# Side-chain changes in a nanobody against a DUF1636 domain-containing protein

The target was a DUF1636 domain-containing protein from Alphaproteobacteria.

Target sequence: MSLYLQICQSCLPVEDKTLPDDAAFMNLQAALQTAGFEARIVSAPCLGVCSAPTSLTLQSEKRASYIFKDIDLKRDQADIIATCRLYLDSDNGWIEDARECGRLRHLLHAKIPAI

Starting nanobody, numbered sequentially along the chain: DVQLVESGGGLVQAGGSLRVSCAASGRDFDDFDYGWFRQAPGKEREFVAAITYEYGDTYYADSVKGRFTISRDSAKNTVYLQMNSLKPEDTAVYYCAAMPLDKFIRPLYESGYDYWGQGTQVTVSS

Here is the predicted structure of the unmutated complex.
């Protein structure tokens, strides 16, 4: 069962027009592989949360979906990885105790139950 | 459970400054995020400011941004709200609140805070 991380880069403020560089994506992908996750990081089109870039989703078949905003890919790497672990370890992707999610505890935009 | 006691409220003239404090006891101070909320007469309680456990990030309501500063001091088990450039519309009862670290919620939402103080009155005269 594959984990998808979709990342929207198109909503950065004009004064912060530099997108996350390829190194930030490569570092996150390498860290996920080192942690033993089968994961895909995908650039996504606008997710509709433009007031708070960068946005990130966690998605997997038959699991809940999460949308985060205000993600800093350089700062939040460890917290993203910890959140992915909790997500995959849950039965249906529903994280009930977010203590180990670190800063992502406060960046949640939406969570959508599995169908 | 954590107990929260606010202090430092009072009467202050418009343009003045005031610092309110929130003393926490009963649980480890560093097991929570902390927030300040306020309620003016006849109004719903509204978010003012929050400071998170992770990295000490701060959040402010637009109406107070640039005028108010939240801080925490783990050595004193105390959260502070420094209020500068006070206006009559800042008149309210100010409540301290604590959010457990297992919550998955943005700090501006009241529903994330399980523990509340009794409030301290701040009155800003014109």
């Amino acid at each position: 069962m594959s984990l998808y991380l979709q990342i929207c880069q198109s909503c950065l403020p004009v004064e912060d027009k530099t997108l996350p560089d390829d190194a930030a994506f490569m570092n996150l992908q390498a860290a996920l592989q080192t942690a033993g996750f089968e994961a895909r990081i995908v650039s996504a089109p606008c997710l509709g949360v433009c007031s708070a870039p960068t946005s990130l989703t966690l998605q997997s078949e038959k699991r809940a979906s999460y949308i985060f905003k205000d993600i800093d890919l350089k700062r939040d790497q460890a917290d993203i990885i910890a959140t992915c672990r909790l997500y995959l370890d849950s039965d249906n992707g529903w994280i009930e105790d977010a203590r180990e999610c670190g800063r992502l505890r406060h960046l949640l935009h939406a969570k959508i139950p599995a169908i | 459970d954590v107990q929260l006691v606010e202090s430092g409220g009072g009467l202050v003239q418009a343009g003045g400054s005031l610092r309110v404090s929130c003393a926490a006891s009963g649980r480890d101070f560093d097991d929570f995020d902390y927030g300040w909320f306020r309620q003016a007469p006849g109004k719903e309680r509204e978010f003012v400011a929050a400071i998170t456990y992770e990295y000490g990030d701060t959040y402010y309501a637009d109406s107070v941004k640039g005028r108010f500063t939240i801080s925490r001091d783990s050595a004193k088990n105390t959260v502070y709200l420094q209020m500068n450039s006070l206006k009559p519309e800042d008149t309210a009862v100010y409540y301290c609140a604590a959010m457990p670290l297992d919550k998955f919620i943005r700090p501006l939402y009241e529903s994330g805070y399980d523990y509340w103080g009794q409030g301290t009155q701040v009155t800003v005269s014109s």

All structures and outcomes described here were computed, and none was measured.

## Round 1: Y55V+P100L

Y55V+P100L scored below the starting design, which remained the template, the running best on which changes were made. In CDR2, binder Y55 had hydrogen-bonded to target D79 and rested against target R103. Valine, shorter and without a hydroxyl, kept neither contact. In CDR3, binder P100 had only grazed target R105, and leucine found no lasting partner. Losing the tyrosine contacts was a plausible cause, although the two changes were not separated.

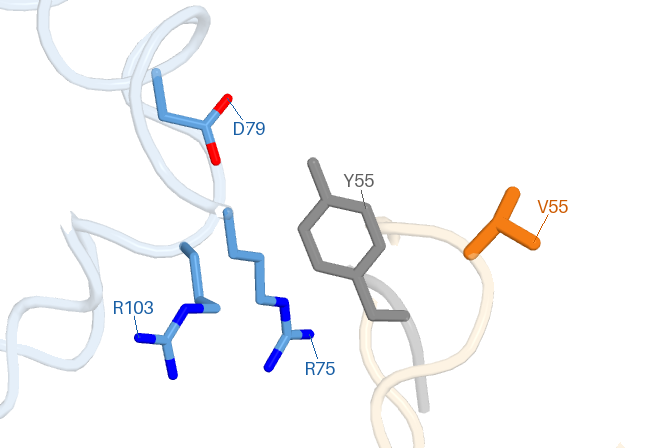
Y55V near target R75, D79 and R103, with the old side chain in gray, the new one in orange and target residues in blue. Here and below, any dashes link polar atoms that lie close in one sampled model; the description keeps to bonds found in a majority of the models.

## Round 2: D57L+P100A

D57L+P100A produced a large predicted loss and was discarded. Binder D57, in CDR2, had formed salt bridges with target R75 and R103, which an uncharged leucine cannot do. The variant could not be placed reliably on the target, so its contacts were unknown. Replacing binder P100 may also have loosened CDR3, since proline restricts the backbone.

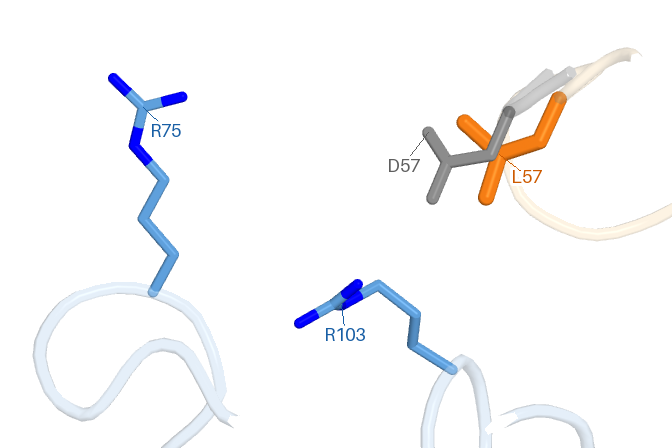
D57L beside target R75 and R103.

## Round 3: L101F+P107E

With L101F+P107E, both in CDR3, the design was a much poorer predicted binder, and the template stood. Binder L101 had lain against target R105 and hydrogen-bonded to it through the backbone, while binder P107 had rested on target H106. No dependable model of the new complex emerged. A bulkier ring, an added charge or the loss of proline's rigidity could each have been responsible.

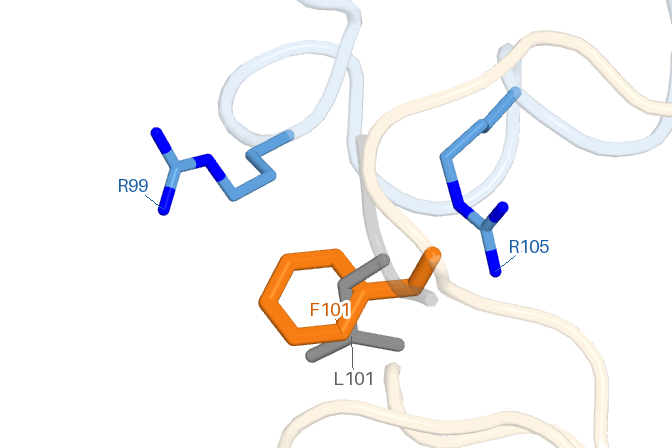
L101F with target R99 and R105.

## Round 4: F104T

The single change F104T was computed to be strongly unfavorable and was dropped. In CDR3, binder F104 had nestled among target Y66, F68, I95, A98, C101, L104, R105 and L108, a largely hydrophobic pocket. With threonine, the binding geometry became uncertain. A small, polar side chain probably could not fill the space occupied by the aromatic ring.

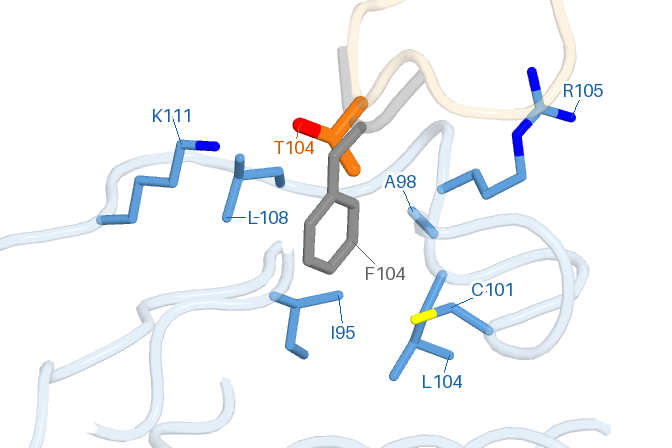
F104T among target I95, A98, C101, L104, R105, L108 and K111.

## Round 5: D57N

D57N gave a predicted loss and was not kept. The salt bridges from binder D57 to target R75 and R103 gave way to a glancing contact with R103. Nearby, binder Y55 lost its hold on target D79 and R103. Because asparagine is close to aspartate in size but neutral, the result suggested that negative charge mattered beside these arginines.

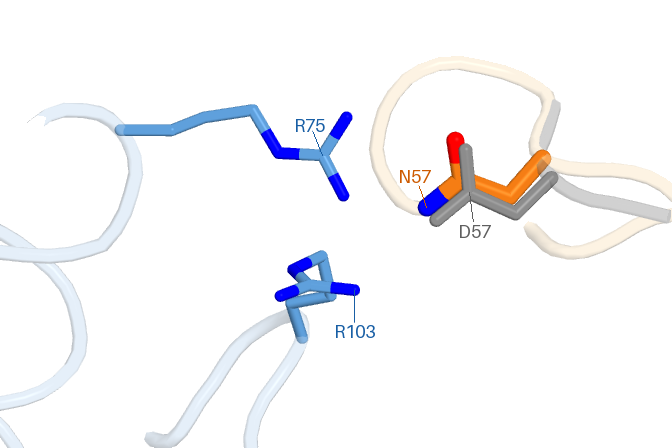
D57N next to target R75 and R103.

## Round 6: D102Y+R106S

D102Y+R106S scored above the template and replaced it. In CDR3, binder D102 had sat close to the similarly charged target D97. Tyrosine removed that pairing while preserving the packing against D97 and the main-chain hydrogen bond with target A98.

Binder R106 had formed a salt bridge with target D70 and a hydrogen bond to the backbone of target H106, but had also lain against the positive target K69. Serine only brushed H106. Relief of charge repulsion at either site could have explained the gain.

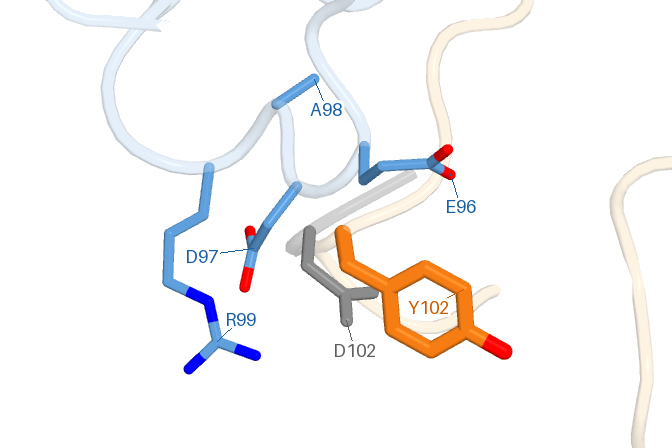
D102Y alongside target E96, D97, A98 and R99.

## Round 7: L101D

L101D left the prediction essentially unchanged, and the template kept its leucine. Aspartate maintained the backbone hydrogen bond to target R105 but no longer packed against it. That packing may have been dispensable here, or a negative charge near the arginine may have compensated, although no salt bridge appeared.

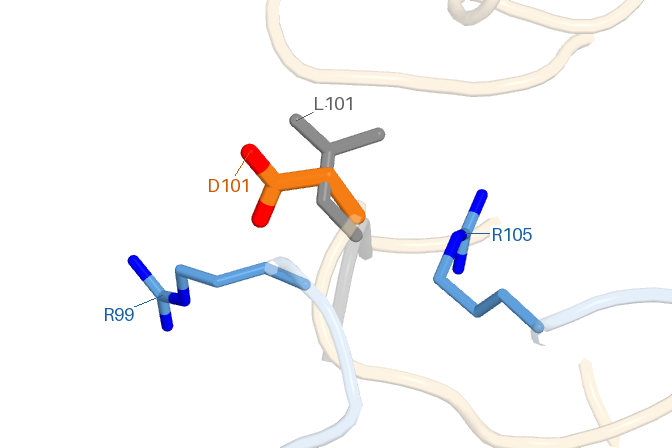
L101D near target R99 and R105.

## Round 8: L101Y+S106T

The L101Y+S106T variant was a poorer predicted binder and was set aside. Binder Y101 retained the backbone hydrogen bond to target R105, but leaned on target R99 instead of packing against R105. Binder T106, like the serine before it, made only marginal contact with target H106. These differences did not clearly account for the loss or assign it to either change.

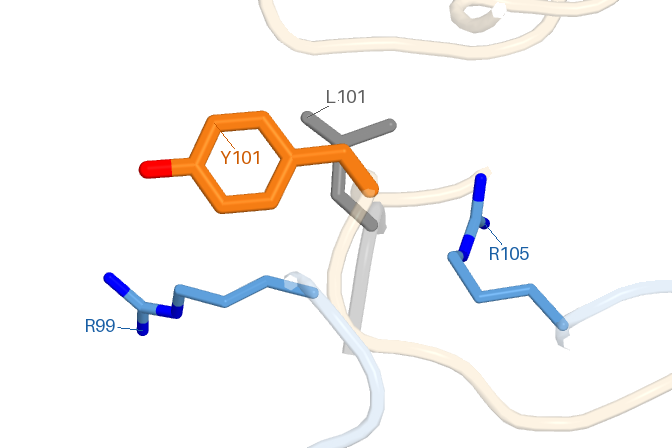
L101Y beside target R99 and R105.

## Round 9: Y102W

Y102W scored about level with the template and was not adopted. Tryptophan reproduced the tyrosine's packing against target D97 and its main-chain hydrogen bond with target A98. The larger ring was apparently tolerated but found no additional partner.

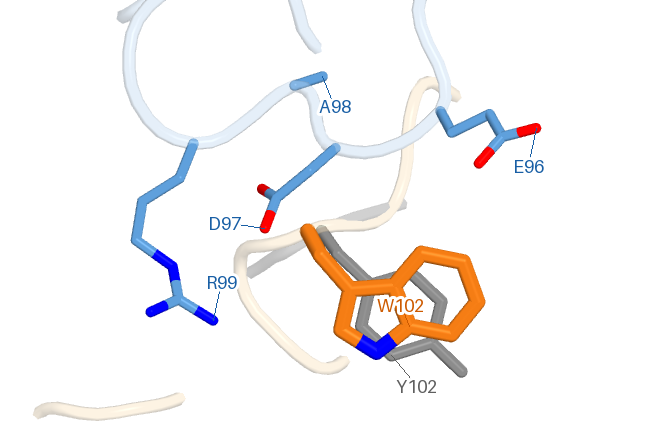
Y102W with target E96, D97, A98 and R99.

## Round 10: Y102R+S106R

Y102R+S106R was computed to be roughly neutral, so the template stayed. Binder R102 kept the contacts with target D97 and A98. The restored binder R106 again bridged to target D70, bonded to the backbone of target H106 and lay close to target K69. Its return at no net cost hinted that removing binder D102 had mattered more in round 6, though the paired changes here could have offset each other.

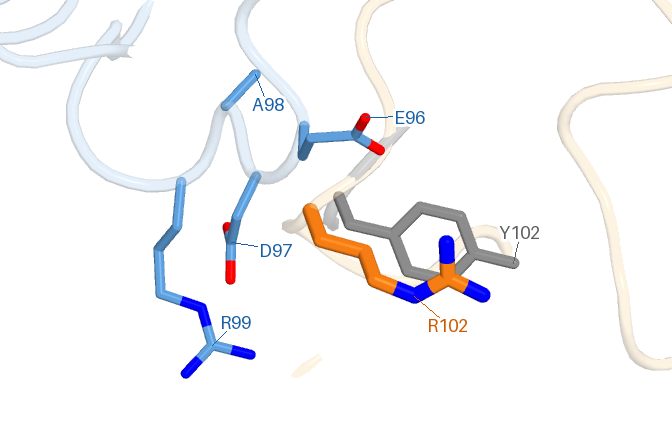
Y102R near target E96, D97, A98 and R99.

## Round 11: I105E

I105E, in CDR3, brought a predicted gain and was carried forward. Binder I105 had shared a main-chain hydrogen bond with target R105. Glutamate kept it and added a backbone hydrogen bond to target H106, while binder P100 lost one to target R105. An acidic side chain may have suited this arginine-rich surface better than a hydrophobic one, but it formed no salt bridge to confirm that reading.

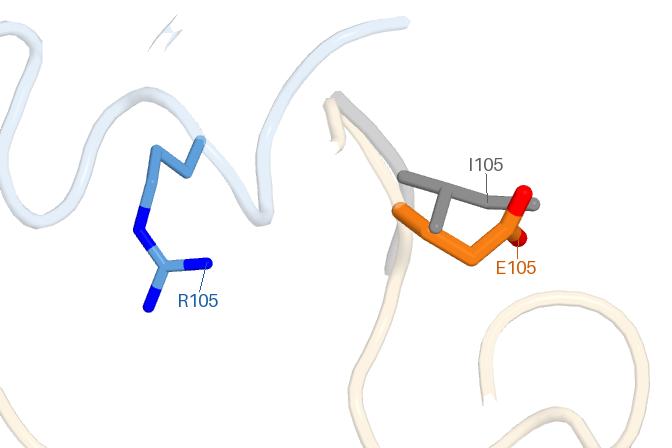
Binder change I105E next to target R105.

## Round 12: L101Q

L101Q scored far below the new template and was rejected. Glutamine held the backbone hydrogen bond to target R105 but shifted its packing from R105 to target R99, as tyrosine had in round 8. Binder E54 and P100 even gained contacts. The size of the loss was therefore unexplained, particularly as aspartate had given up the same packing without penalty on the earlier template.

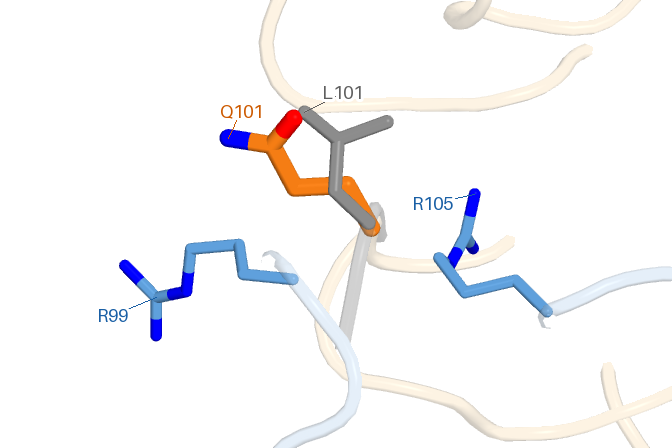
L101Q alongside target R99 and R105.

## Round 13: Y102L

Y102L was computed to be unfavorable, and tyrosine was retained. Leucine still lay against target D97 and kept the main-chain bond with target A98, so the contacts offered no explanation. Possibly the flat, partly polar groups of tyrosine, tryptophan and arginine suited this acidic loop better than a branched hydrocarbon.

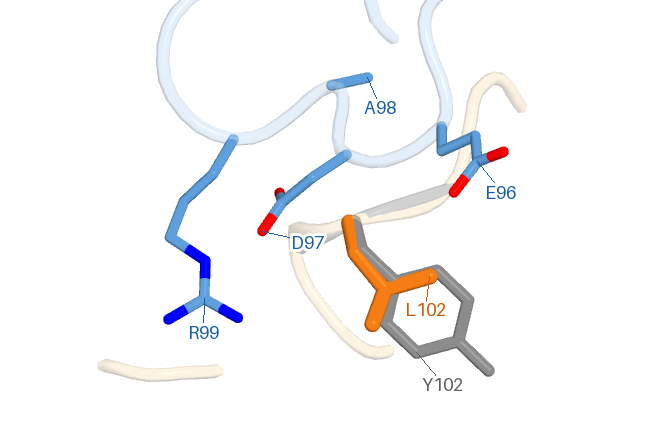
Y102L beside target E96, D97, A98 and R99.

## Round 14: T52S+E54H

T52S+E54H, both in CDR2, yielded a better predicted binder, which became the template. Binder S52 preserved the threonine's packing against target H106 and added a hydrogen bond to it. Binder H54 stayed against target G102 and exchanged the glutamate's salt bridge with target R105 for packing and a hydrogen bond.

Elsewhere, target R99 gained a salt bridge with binder D31 and a main-chain bond with binder L101, and the backbone of binder P100 again bonded to target R105. The pair seemed to improve the fit across the binding loops, but neither change could be credited alone.

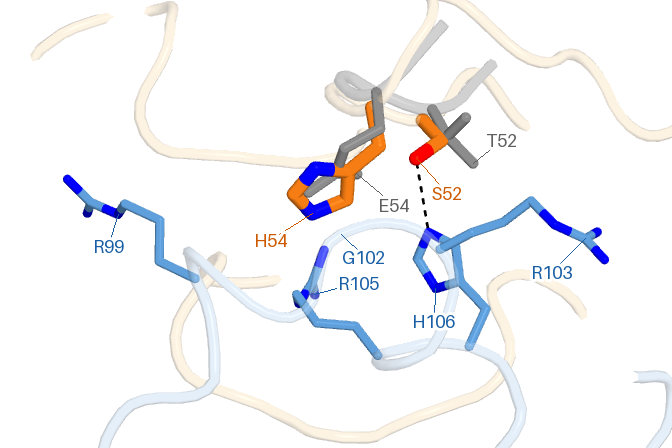
T52S+E54H with target R99, G102, R103, R105 and H106.

## Round 15: H54F+D57W

A large predicted loss followed H54F+D57W, and neither change was kept. Binder F54 still packed against target G102 and R105 but could not supply the histidine's hydrogen bond. Binder W57 rested on target R103, giving up the salt bridge with target R75. The links from binder D31 to target R99 and from binder Y55 to target D79 also disappeared. Aromatic bulk appeared to be a poor substitute for these polar interactions.

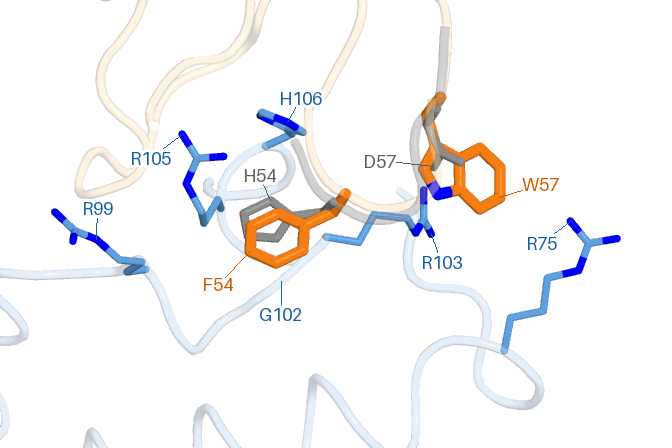
H54F+D57W among target R75, R99, G102, R103, R105 and H106.

## Round 16: H54G+K103G

H54G+K103G scored far below the template, which was retained. Binder G54 lost the histidine's contacts with target G102 and R105. In CDR3, binder G103 only skimmed target A98 and R105, where the lysine's backbone had hydrogen-bonded to R105. Binder S52 also disengaged from target H106, and binder D31 lost its salt bridge with target R99. Besides removing side chains, the glycines may have made both loops too flexible.

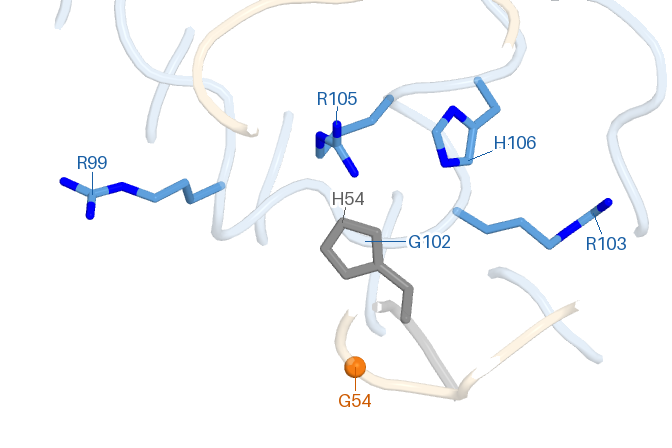
H54G near target R99, G102, R103, R105 and H106.

## Round 17: Y102R

Y102R alone made no appreciable predicted difference and was not adopted. Like tyrosine, arginine packed against target D97 and shared a main-chain bond with target A98. It formed no salt bridge with D97, suggesting that an opposite charge offered no particular advantage here.

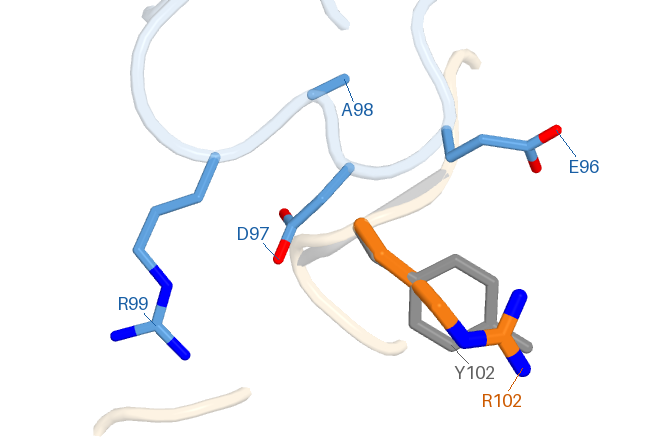
Y102R next to target E96, D97, A98 and R99.

## The final design and what the predictions favored

The best design was the template from round 14, carrying T52S+E54H+D102Y+I105E+R106S. It was a far better predicted binder than the start, and its interface was modelled with confidence.

Final sequence: DVQLVESGGGLVQAGGSLRVSCAASGRDFDDFDYGWFRQAPGKEREFVAAISYHYGDTYYADSVKGRFTISRDSAKNTVYLQMNSLKPEDTAVYYCAAMPLYKFESPLYESGYDYWGQGTQVTVSS

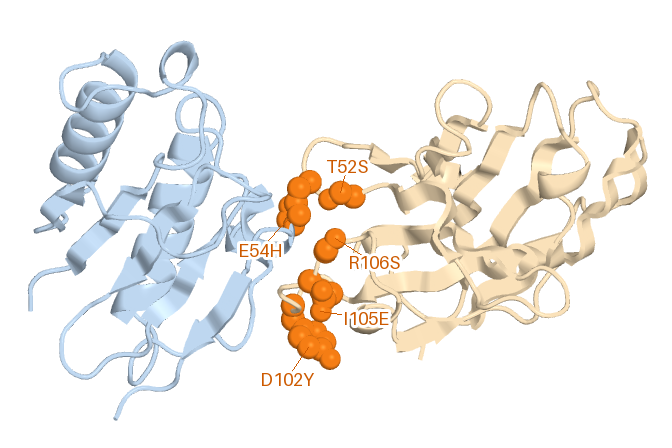
The whole final complex, with the target in pale blue, the binder in pale orange and side chains that differ from the start as orange spheres.

The predictions favored a hydrophobic anchor surrounded by polar contacts. In CDR3, binder F104 filled the target pocket, and the backbone of binder residues 100–103 and 105 hydrogen-bonded to target A98, R99, R105 and H106. Glutamate was preferred to isoleucine at binder position 105. Tyrosine, tryptophan and arginine served about equally at position 102, while at position 101 nothing tried surpassed leucine.

In CDR2, the predictions favored binder S52 and H54 together, as hydrogen-bonding partners for target H106 and R105. They also favored a negative charge at binder position 57, facing target R75, and probably tyrosine at position 55, facing target D79. In CDR1, binder D31 and D33 paired with target R99 and R105, respectively, although neither was varied.

On the binder, the predictions argued against a small polar residue at position 104, a neutral one at 57, glutamine at 101, and leucine or probably aspartate at 102. With less certainty, because the changes came in pairs, they also disfavored replacing prolines 100 and 107 or introducing glycine at positions 54 and 103.